# Antibody Fv swaps against a bacterial toxin

A tryptophan on a helix near the C-terminus marked one side of the site on this bacterial toxin. The site also took in a loop phenylalanine and a hydrophobic strand surface edged with charges.

Target: MSIRWDPLKNEWLKRTRGISFEDILRAPFVAIEQHPKRPNQKLMLFEREGYIWVVPYVENGEEVFLKTLFPSRMYTKKWIRGELE

Starting Fv: VH: DVQLQESGPSLVKPSQTLSLTCSVTGDSKAIESLSWIRKFPGNRLEYMGFVLLAVLKTYNPSLKSRISITRDTSKNQYYLDLNSVTTEDTATYYCANLQYGYWGQGTLVTVSA VL: DIVLTQSPATLSVTPGNSVSLSCRASQSVGRYLHWYQQKSHESPRLLIKYATHLKSGIPSRFSGSGSGTDFTLSINSVETEDFGMYFCQQNYSQHPTFGGGTKLEIK

In silico complex, binder last:
């Protein structure tokens, strides 16, 4: 098993959202969720500075590919309320 | 519903490798991560390590040179290997999913000549 | 490592009375403080997650409070099945740690 991502996407995330894939993977892990619309994707949830960040990923054989990362108001509300399983 | 169960030897000699298996059944979200924890005589709990998605591994720094945690995704099993054990490694060993609060029953491993 | 100091080490109580157990962290762990109960010959049982959120199936006489470095587990009207060990656990850092425990015993 290996973790991979698009290096150009990672640089774009650093510039536009202030955080890289490497950075979010060091943050506190919170939960795994099923993607609400895409049945072949799952979501890793991490907490950073009081806010939940979502990392959608796909599994392809021996690889995990990270698609992007973004903050989520909905998951932050659920996390604060203790509603994440 | 999630169930975890540790298995392996109850007696290991000093300098050998302690090898344990955790078998996991249930919700697919709960099987994507696992921790190993041990409880020493005297009720002290020690976190040993964590695996997320079979590839992201975090080990207790005091054990980092001796510990390996791996997953066989085809069998839904996690493995703990602790090298070069001493009598100080005598403990009850647990596998757990700390995110959801699921723990195995624990297995006592005694390290003795 | 983040050290969790639990006090008191032993707490004797008559059933029906209420108690509070303390957990102090050596540095802030935010809300990443969880409480477990462990009875003799049993696995730890999660009681409270994220300092204040009662796990489903846990009696409402258990409650948690605090944030940052100072945390409290409260048990209102202790019942005989509540006697045993209580541990706090933090997972704020990449290296989770446990407190030394509080033994709750019959007075």
């Amino acid at each position: 098993m290996s973790i991979r991502w698009d290096p150009l996407k990672n640089e774009w995330l650093k510039r536009t959202r202030g955080i890289s894939f490497e950075d979010i993977l060091r943050a506190p892990f919170v939960a795994i969720e099923q993607h609400p619309k895409r049945p072949n994707q799952k979501l890793m949830l991490f907490e950073r500075e009081g806010y939940i960040w979502v990392v959608p990923y796909v599994e392809n054989g021996e690889e995990v590919f990270l698609k992007t990362l973004f903050p989520s108001r909905m998951y932050t509300k659920k996390w604060i309320r203790g509603e994440l399983e | 519903d999630v169930q975890l169960q540790e298995s392996g030897p109850s007696l290991v000699k000093p300098s050998q490798t302690l090898s344990l298996t955790c078998s996991v059944t249930g919700d697919s979200k709960a099987i994507e991560s696992l921790s190993w924890i041990r409880k020493f005589p005297g009720n002290r709990l020690e976190y040993m390590g964590f695996v997320l998605l079979a590839v992201l591994k975090t080990y207790n720094p005091s054990l980092k040179s001796r510990i390996s945690i791996t997953r066989d995704t085809s069998k839904n099993q996690y493995y703990l290997d602790l090298n070069s054990v001493t009598t100080e490694d005598t403990a009850t060993y647990y596998c757990a999913n700390l995110q959801y609060g699921y723990w195995g029953q624990g297995t006592l491993v005694t390290v003795s000549a | 490592d983040i050290v969790l100091t639990q006090s008191p080490a032993t707490l004797s109580v008559t059933p029906g009375n209420s108690v509070s157990l303390s957990c102090r962290a050596s540095q802030s762990v935010g809300r990443y403080l969880h409480w477990y109960q462990q009875k003799s010959h049993e696995s730890p049982r999660l009681l409270i997650k994220y300092a204040t959120h009662l796990k489903s199936g846990i009696p409402s006489r258990f409650s948690g409070s605090g944030s940052g470095t100072d945390f409290t587990l409260s048990i209102n009207s202790v019942e005989t099945e509540d006697f045993g060990m209580y541990f706090c656990q933090q997972n704020y850092s990449q290296h989770p740690t446990f407190g030394g425990g509080t033994k709750l015993e019959i007075k």

Binder residues carry a VH or VL label, all others are the target's, and numbering is sequential along each chain. Binding was never measured, so every structure and outcome here is a computed prediction.

Initially, VL faced W79, while CDR-H2 lay across F29, M44, Y57, V64 and the target's N-terminus. Each candidate was made from the incumbent, the best design so far, and its swaps were carried forward only where stated.

## VH L34Y

VH L34Y was predicted to come out behind the incumbent. Neither side chain made steady contact with the target, so the larger ring probably acted indirectly. VH K29 lost its packing on I32 and salt bridge with E33, VH Q99 traded F29 for A31, and VH L52 gained I32.

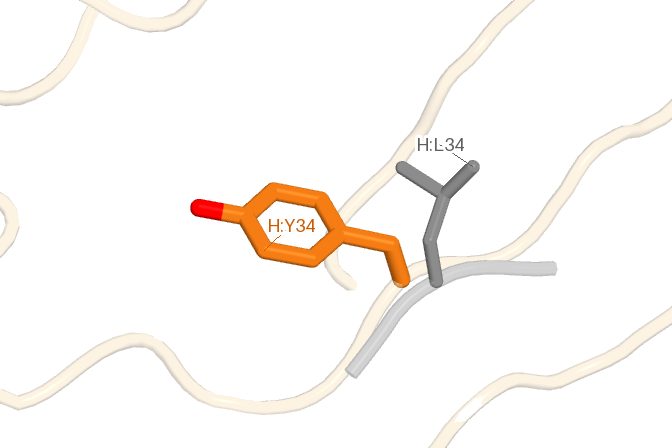
VH L34Y, with the old side chain gray and the new one orange; target residues, blue elsewhere, are too distant to draw. The close-ups each come from a single predicted structure, whose polar contacts are dashed; some don't hold up in repeat predictions, and the text doesn't count them.

## VH A54M + VL Y50W + VL Y92V

With VH A54M + VL Y50W + VL Y92V, binding was expected to fall below the incumbent's. VH M54 stayed against M1, VL W50 added G82 to W79, and VL V92 still only grazed P28. VL Q94 gained a hydrogen bond to the A27 backbone, while VL R31 lost its bond to the W79 backbone. No single swap could be blamed.

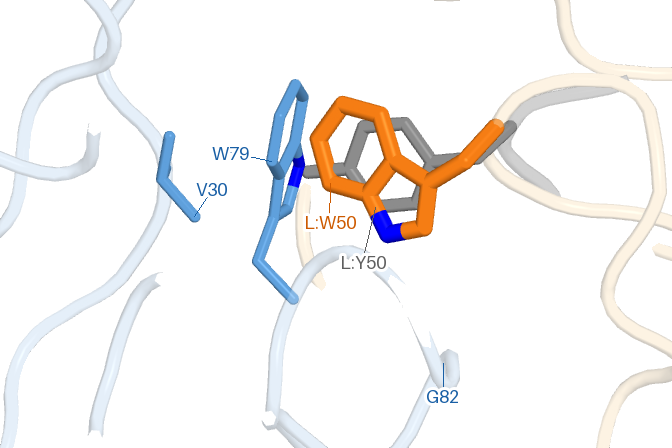
VL Y50W beside target V30, W79 and G82.

## VH L52R + VH L53F + VL Y50H

The complex with VH L52R + VH L53F + VL Y50H was modelled as far weaker than the incumbent's, and could not be placed reliably. The VH leucines had covered F29, M44, Y57 and V64, and VL Y50 had rested on W79. Charge and bulk on that hydrophobic surface were plausible causes.

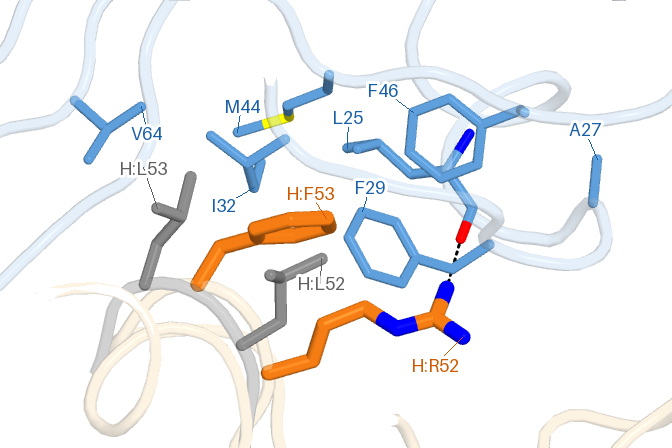
VH L52R + VH L53F with target F29, I32, M44 and V64.

## VL H95P

The predicted affinity with VL H95P roughly equalled the incumbent's. Neither residue at this CDR-L3 position engaged the target steadily. VL Q94 lost its hydrogen bond to the R26 backbone, suggesting that the bond mattered little.

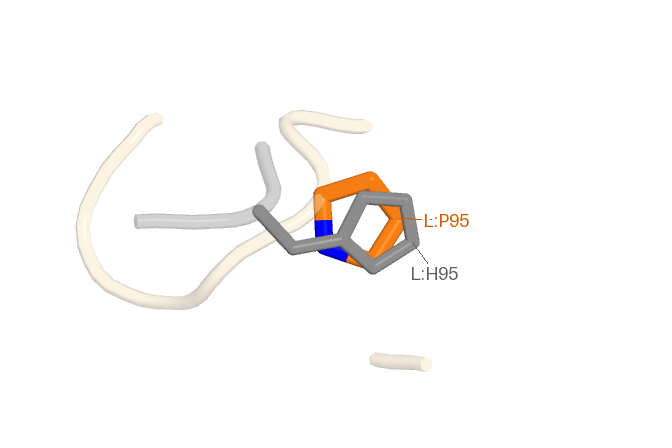
VL H95P, with no target residue near enough to draw.

## VH K29L + VL H95P

VH K29L + VL H95P seemed, as modelled, to bind about as strongly as the incumbent. In CDR-H1, leucine gave up I32 and the E33 salt bridge but lay against E33, Q34 and K42, so packing may have offset the lost charge pair. The VL Q94 bond disappeared again.

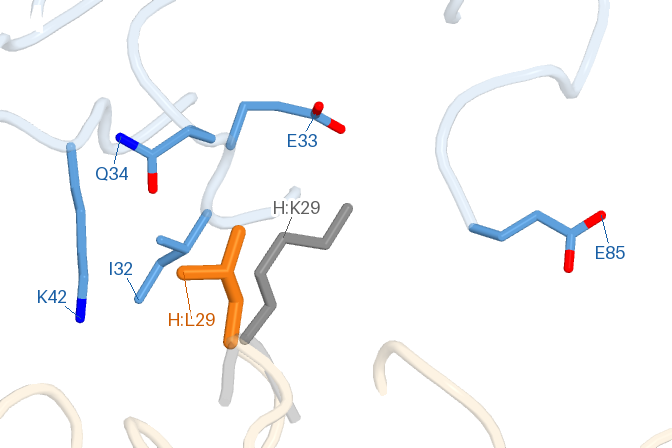
VH K29L near target I32, E33, Q34 and K42.

## VH L53R

VH L53R was predicted to finish far behind the incumbent. Leucine had nestled among M44, Y57 and V64, whereas arginine gave no dependable binding arrangement. This lone swap suggested that the patch could not accommodate a long, charged side chain, which is costly to strip of water.

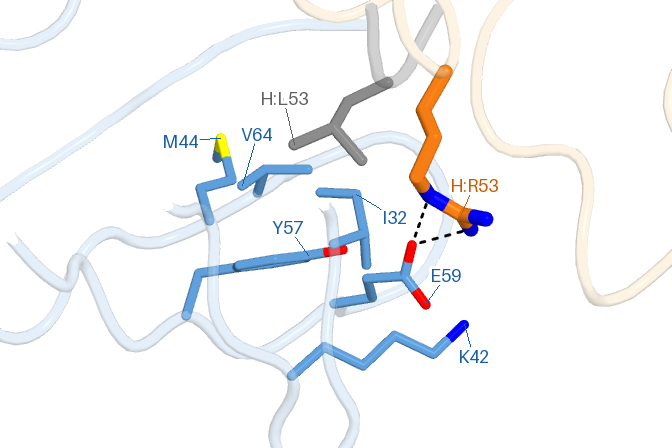
VH L53R facing target M44, Y57, E59 and V64.

## VH K29R

With VH K29R, binding was expected to stay level with the incumbent's. Arginine kept the positive charge and reproduced lysine's packing against I32 and E33, along with the E33 salt bridge.

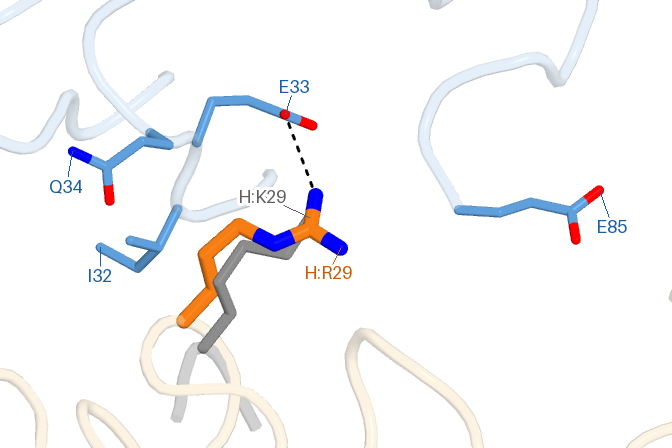
VH K29R beside target I32, E33 and Q34.

## VH K29L + VH Y100K + VL Y92L

The complex with VH K29L + VH Y100K + VL Y92L was modelled as tighter, and this candidate became the incumbent. VH L29 lost the salt bridge but touched I32, E33, Q34 and K42. In CDR-H3, VH K100 dropped tyrosine's hydrogen bond to the I32 backbone and stayed against E85, whose charge may suit lysine. VL L92 only brushed P28, as before. VH K29L had been neutral alongside VL H95P, and the gain could not be assigned to one swap.

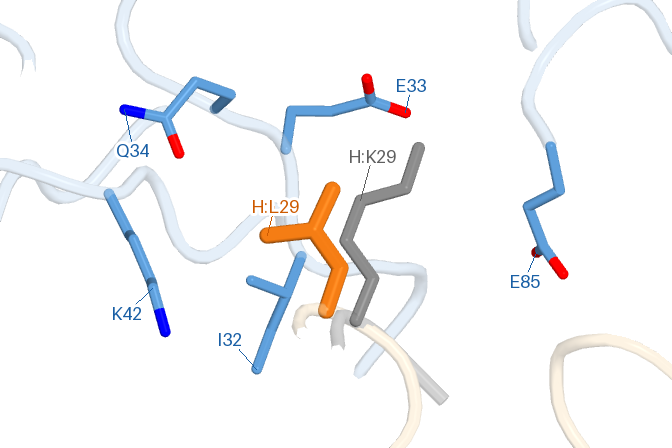
VH K29L with target I32, E33, Q34 and K42.

## VH L52G + VH L53M + VH V55M

The predicted affinity with VH L52G + VH L53M + VH V55M trailed the incumbent's by a wide margin, and no trustworthy complex emerged. The original residues had covered F29, the M44 patch and M1 through I3. Glycine probably removed packing and loosened CDR-H2, though either methionine could have contributed.

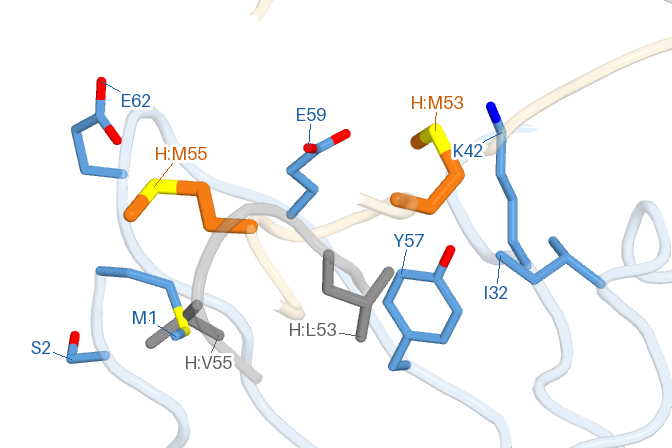
VH L53M + VH V55M near target M1, S2, Y57 and E59.

## VL P96Y

VL P96Y appeared to bind more strongly than the incumbent in the prediction, and was kept. Proline had made no lasting contact, and tyrosine only skimmed F29, so the benefit was probably indirect. VH E32 gained packing on K42 and a hydrogen bond to Y57, and VH R71 formed a salt bridge with E59, although VH L29 lost Q34.

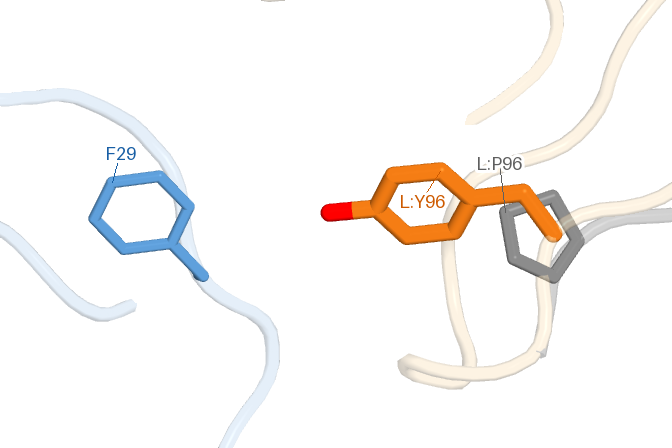
VL P96Y beside target F29.

## VH E32K + VH L53V + VH Q99M

VH E32K + VH L53V + VH Q99M was predicted to fall behind the incumbent. The charge reversal exchanged a salt bridge with K42 for one with E59 and removed the Y57 hydrogen bond. VH V53 kept leucine's partners and VH M99 added V30, but VH R71 lost E59 and VH A54 lost M1. The rearranged polar contacts were a possible cause, though not isolated.

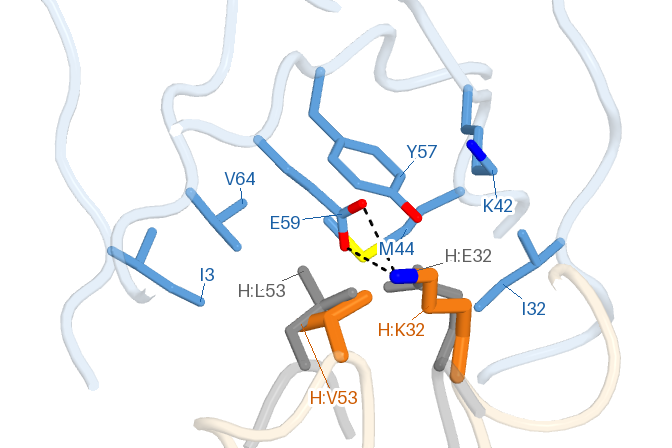
VH E32K + VH L53V with target K42, M44, Y57 and E59.

## VL Y32H

With VL Y32H, binding was expected to rise above the incumbent's, and the swap was carried forward. In CDR-L1, histidine kept the packing on P28 and E47 and the E47 hydrogen bond, but left W79. VL H53 gained I80, while hydrogen bonds from VH E32 to Y57 and VL R31 to W79 vanished. These contacts did not clearly explain the gain.

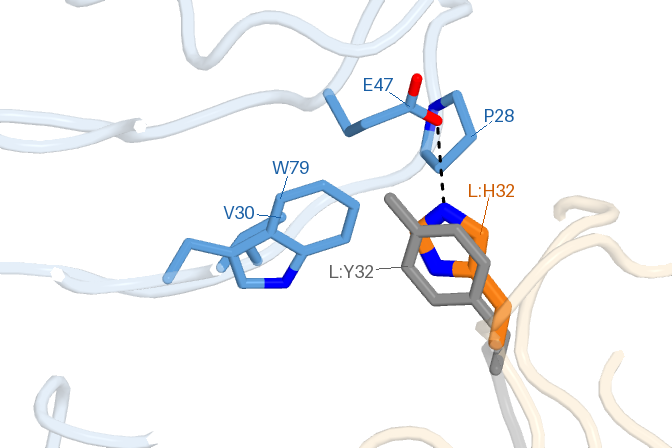
VL Y32H among target P28, V30, E47 and W79.

## VH S28D + VL R31A + VL Y96N

The complex with VH S28D + VL R31A + VL Y96N was modelled as about as tight as the incumbent's. VH D28 still only grazed K42, VL A31 let go of W79, and VL N96 lost the faint F29 contact. Both lost contacts looked dispensable, unless the swaps compensated for one another.

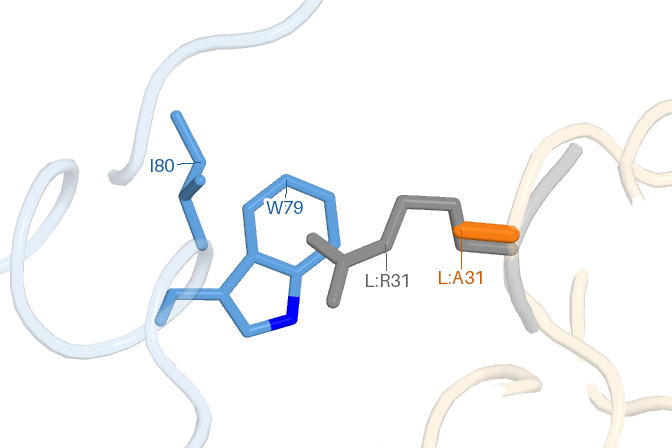
VL R31A near target W79 and I80.

## VH L53Y

The predicted affinity with VH L53Y trailed the incumbent's. Tyrosine retained M44, Y57 and V64, reached E59, and hydrogen-bonded to Y57 and E59. However, VH L29 lost E33 and VH L56 lost I3. The bulky ring may have displaced its neighbours at a cost the new bonds could not repay.

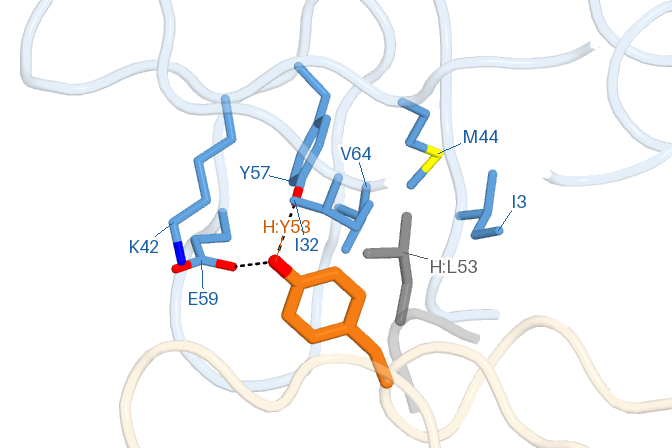
VH L53Y against target M44, Y57, E59 and V64.

## VH K100L + VL R31I + VL T52K

VH K100L + VL R31I + VL T52K seemed, as computed, to bind about as strongly as the incumbent. VH K100 had by then been hydrogen-bonding to the E85 backbone, whereas leucine scarcely reached that residue. VL I31 stayed on W79, and VL position 52 remained out of steady contact. VH E32 regained its Y57 bond and VL H53 lost I80, so gains and losses may have cancelled.

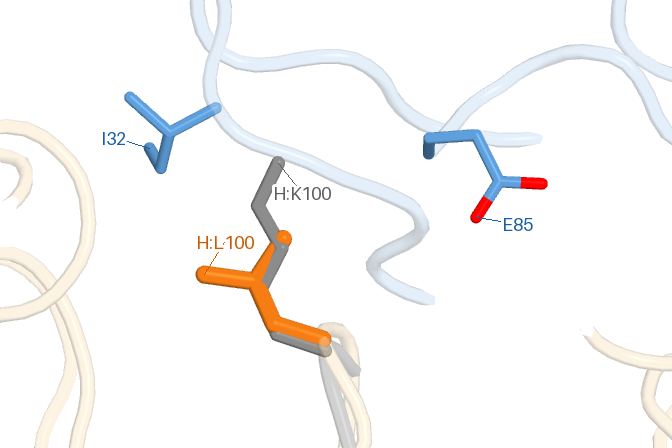
VH K100L with target I32 and E85.

## VH F50M + VH L53I

VH F50M + VH L53I was predicted to come out ahead of the incumbent, and was adopted. VH M50 touched F29 more lightly than phenylalanine had, while VH I53 held M44, Y57 and V64. VH V55 added V64, and VH E32 recovered its Y57 bond. The pair may have seated CDR-H2 better, but neither swap was tried alone.

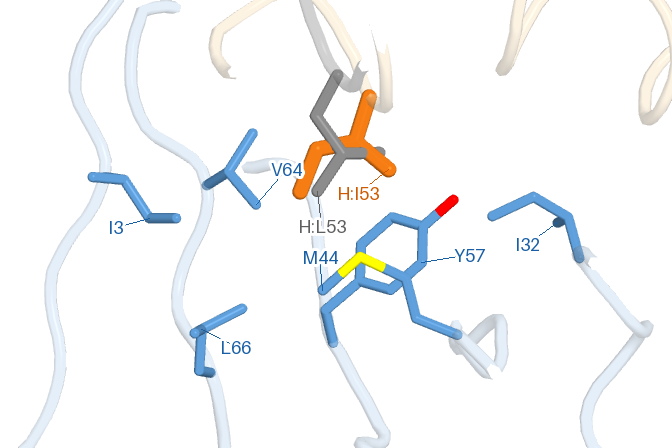
VH L53I among target M44, Y57, V64 and L66.

## The final design and what the target wants

The best design carried VH K29L + VH F50M + VH L53I + VH Y100K + VL Y32H + VL Y92L + VL P96Y. It was predicted to bind far better than the start, with a confidently modelled interface.

Final Fv: VH: DVQLQESGPSLVKPSQTLSLTCSVTGDSLAIESLSWIRKFPGNRLEYMGMVLIAVLKTYNPSLKSRISITRDTSKNQYYLDLNSVTTEDTATYYCANLQKGYWGQGTLVTVSA VL: DIVLTQSPATLSVTPGNSVSLSCRASQSVGRHLHWYQQKSHESPRLLIKYATHLKSGIPSRFSGSGSGTDFTLSINSVETEDFGMYFCQQNLSQHYTFGGGTKLEIK

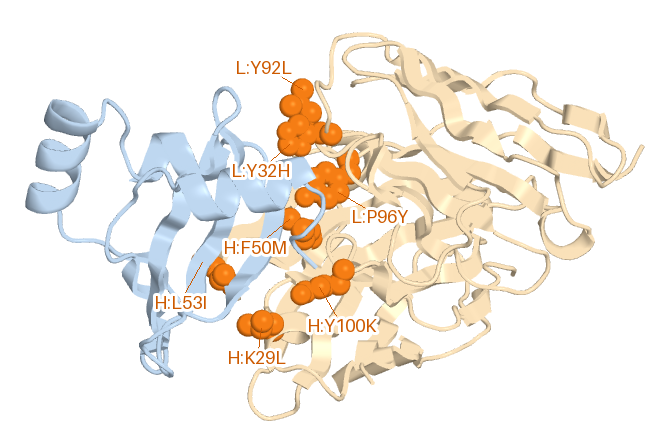
The final complex, with the target pale blue, the binder pale orange and changed side chains as orange spheres.

The predictions favored a hydrophobic CDR-H2: VH L52 on F29, I32 and M44, leucine or isoleucine at VH 53 on M44, Y57 and V64, and VH V55 and VH L56 around I3. At the rim, they favored designs with acidic VH E32 beside K42 and Y57.

In VL, histidine at 32, bonded to E47, and tyrosine at 96 each improved predicted binding alone, though the latter was replaceable in one combination. VL Y50 and VL H53 covered W79 through G82. VH 29, VH 100 and VL 31 tolerated both charged and aliphatic side chains.

The predictions disfavored arginine or tyrosine at VH 53, tyrosine at VH 34, and the combinations that replaced VH L52 or reversed the charge of VH E32. On the hydrophobic patch, they preferred compact aliphatic packing to extra hydrogen bonds.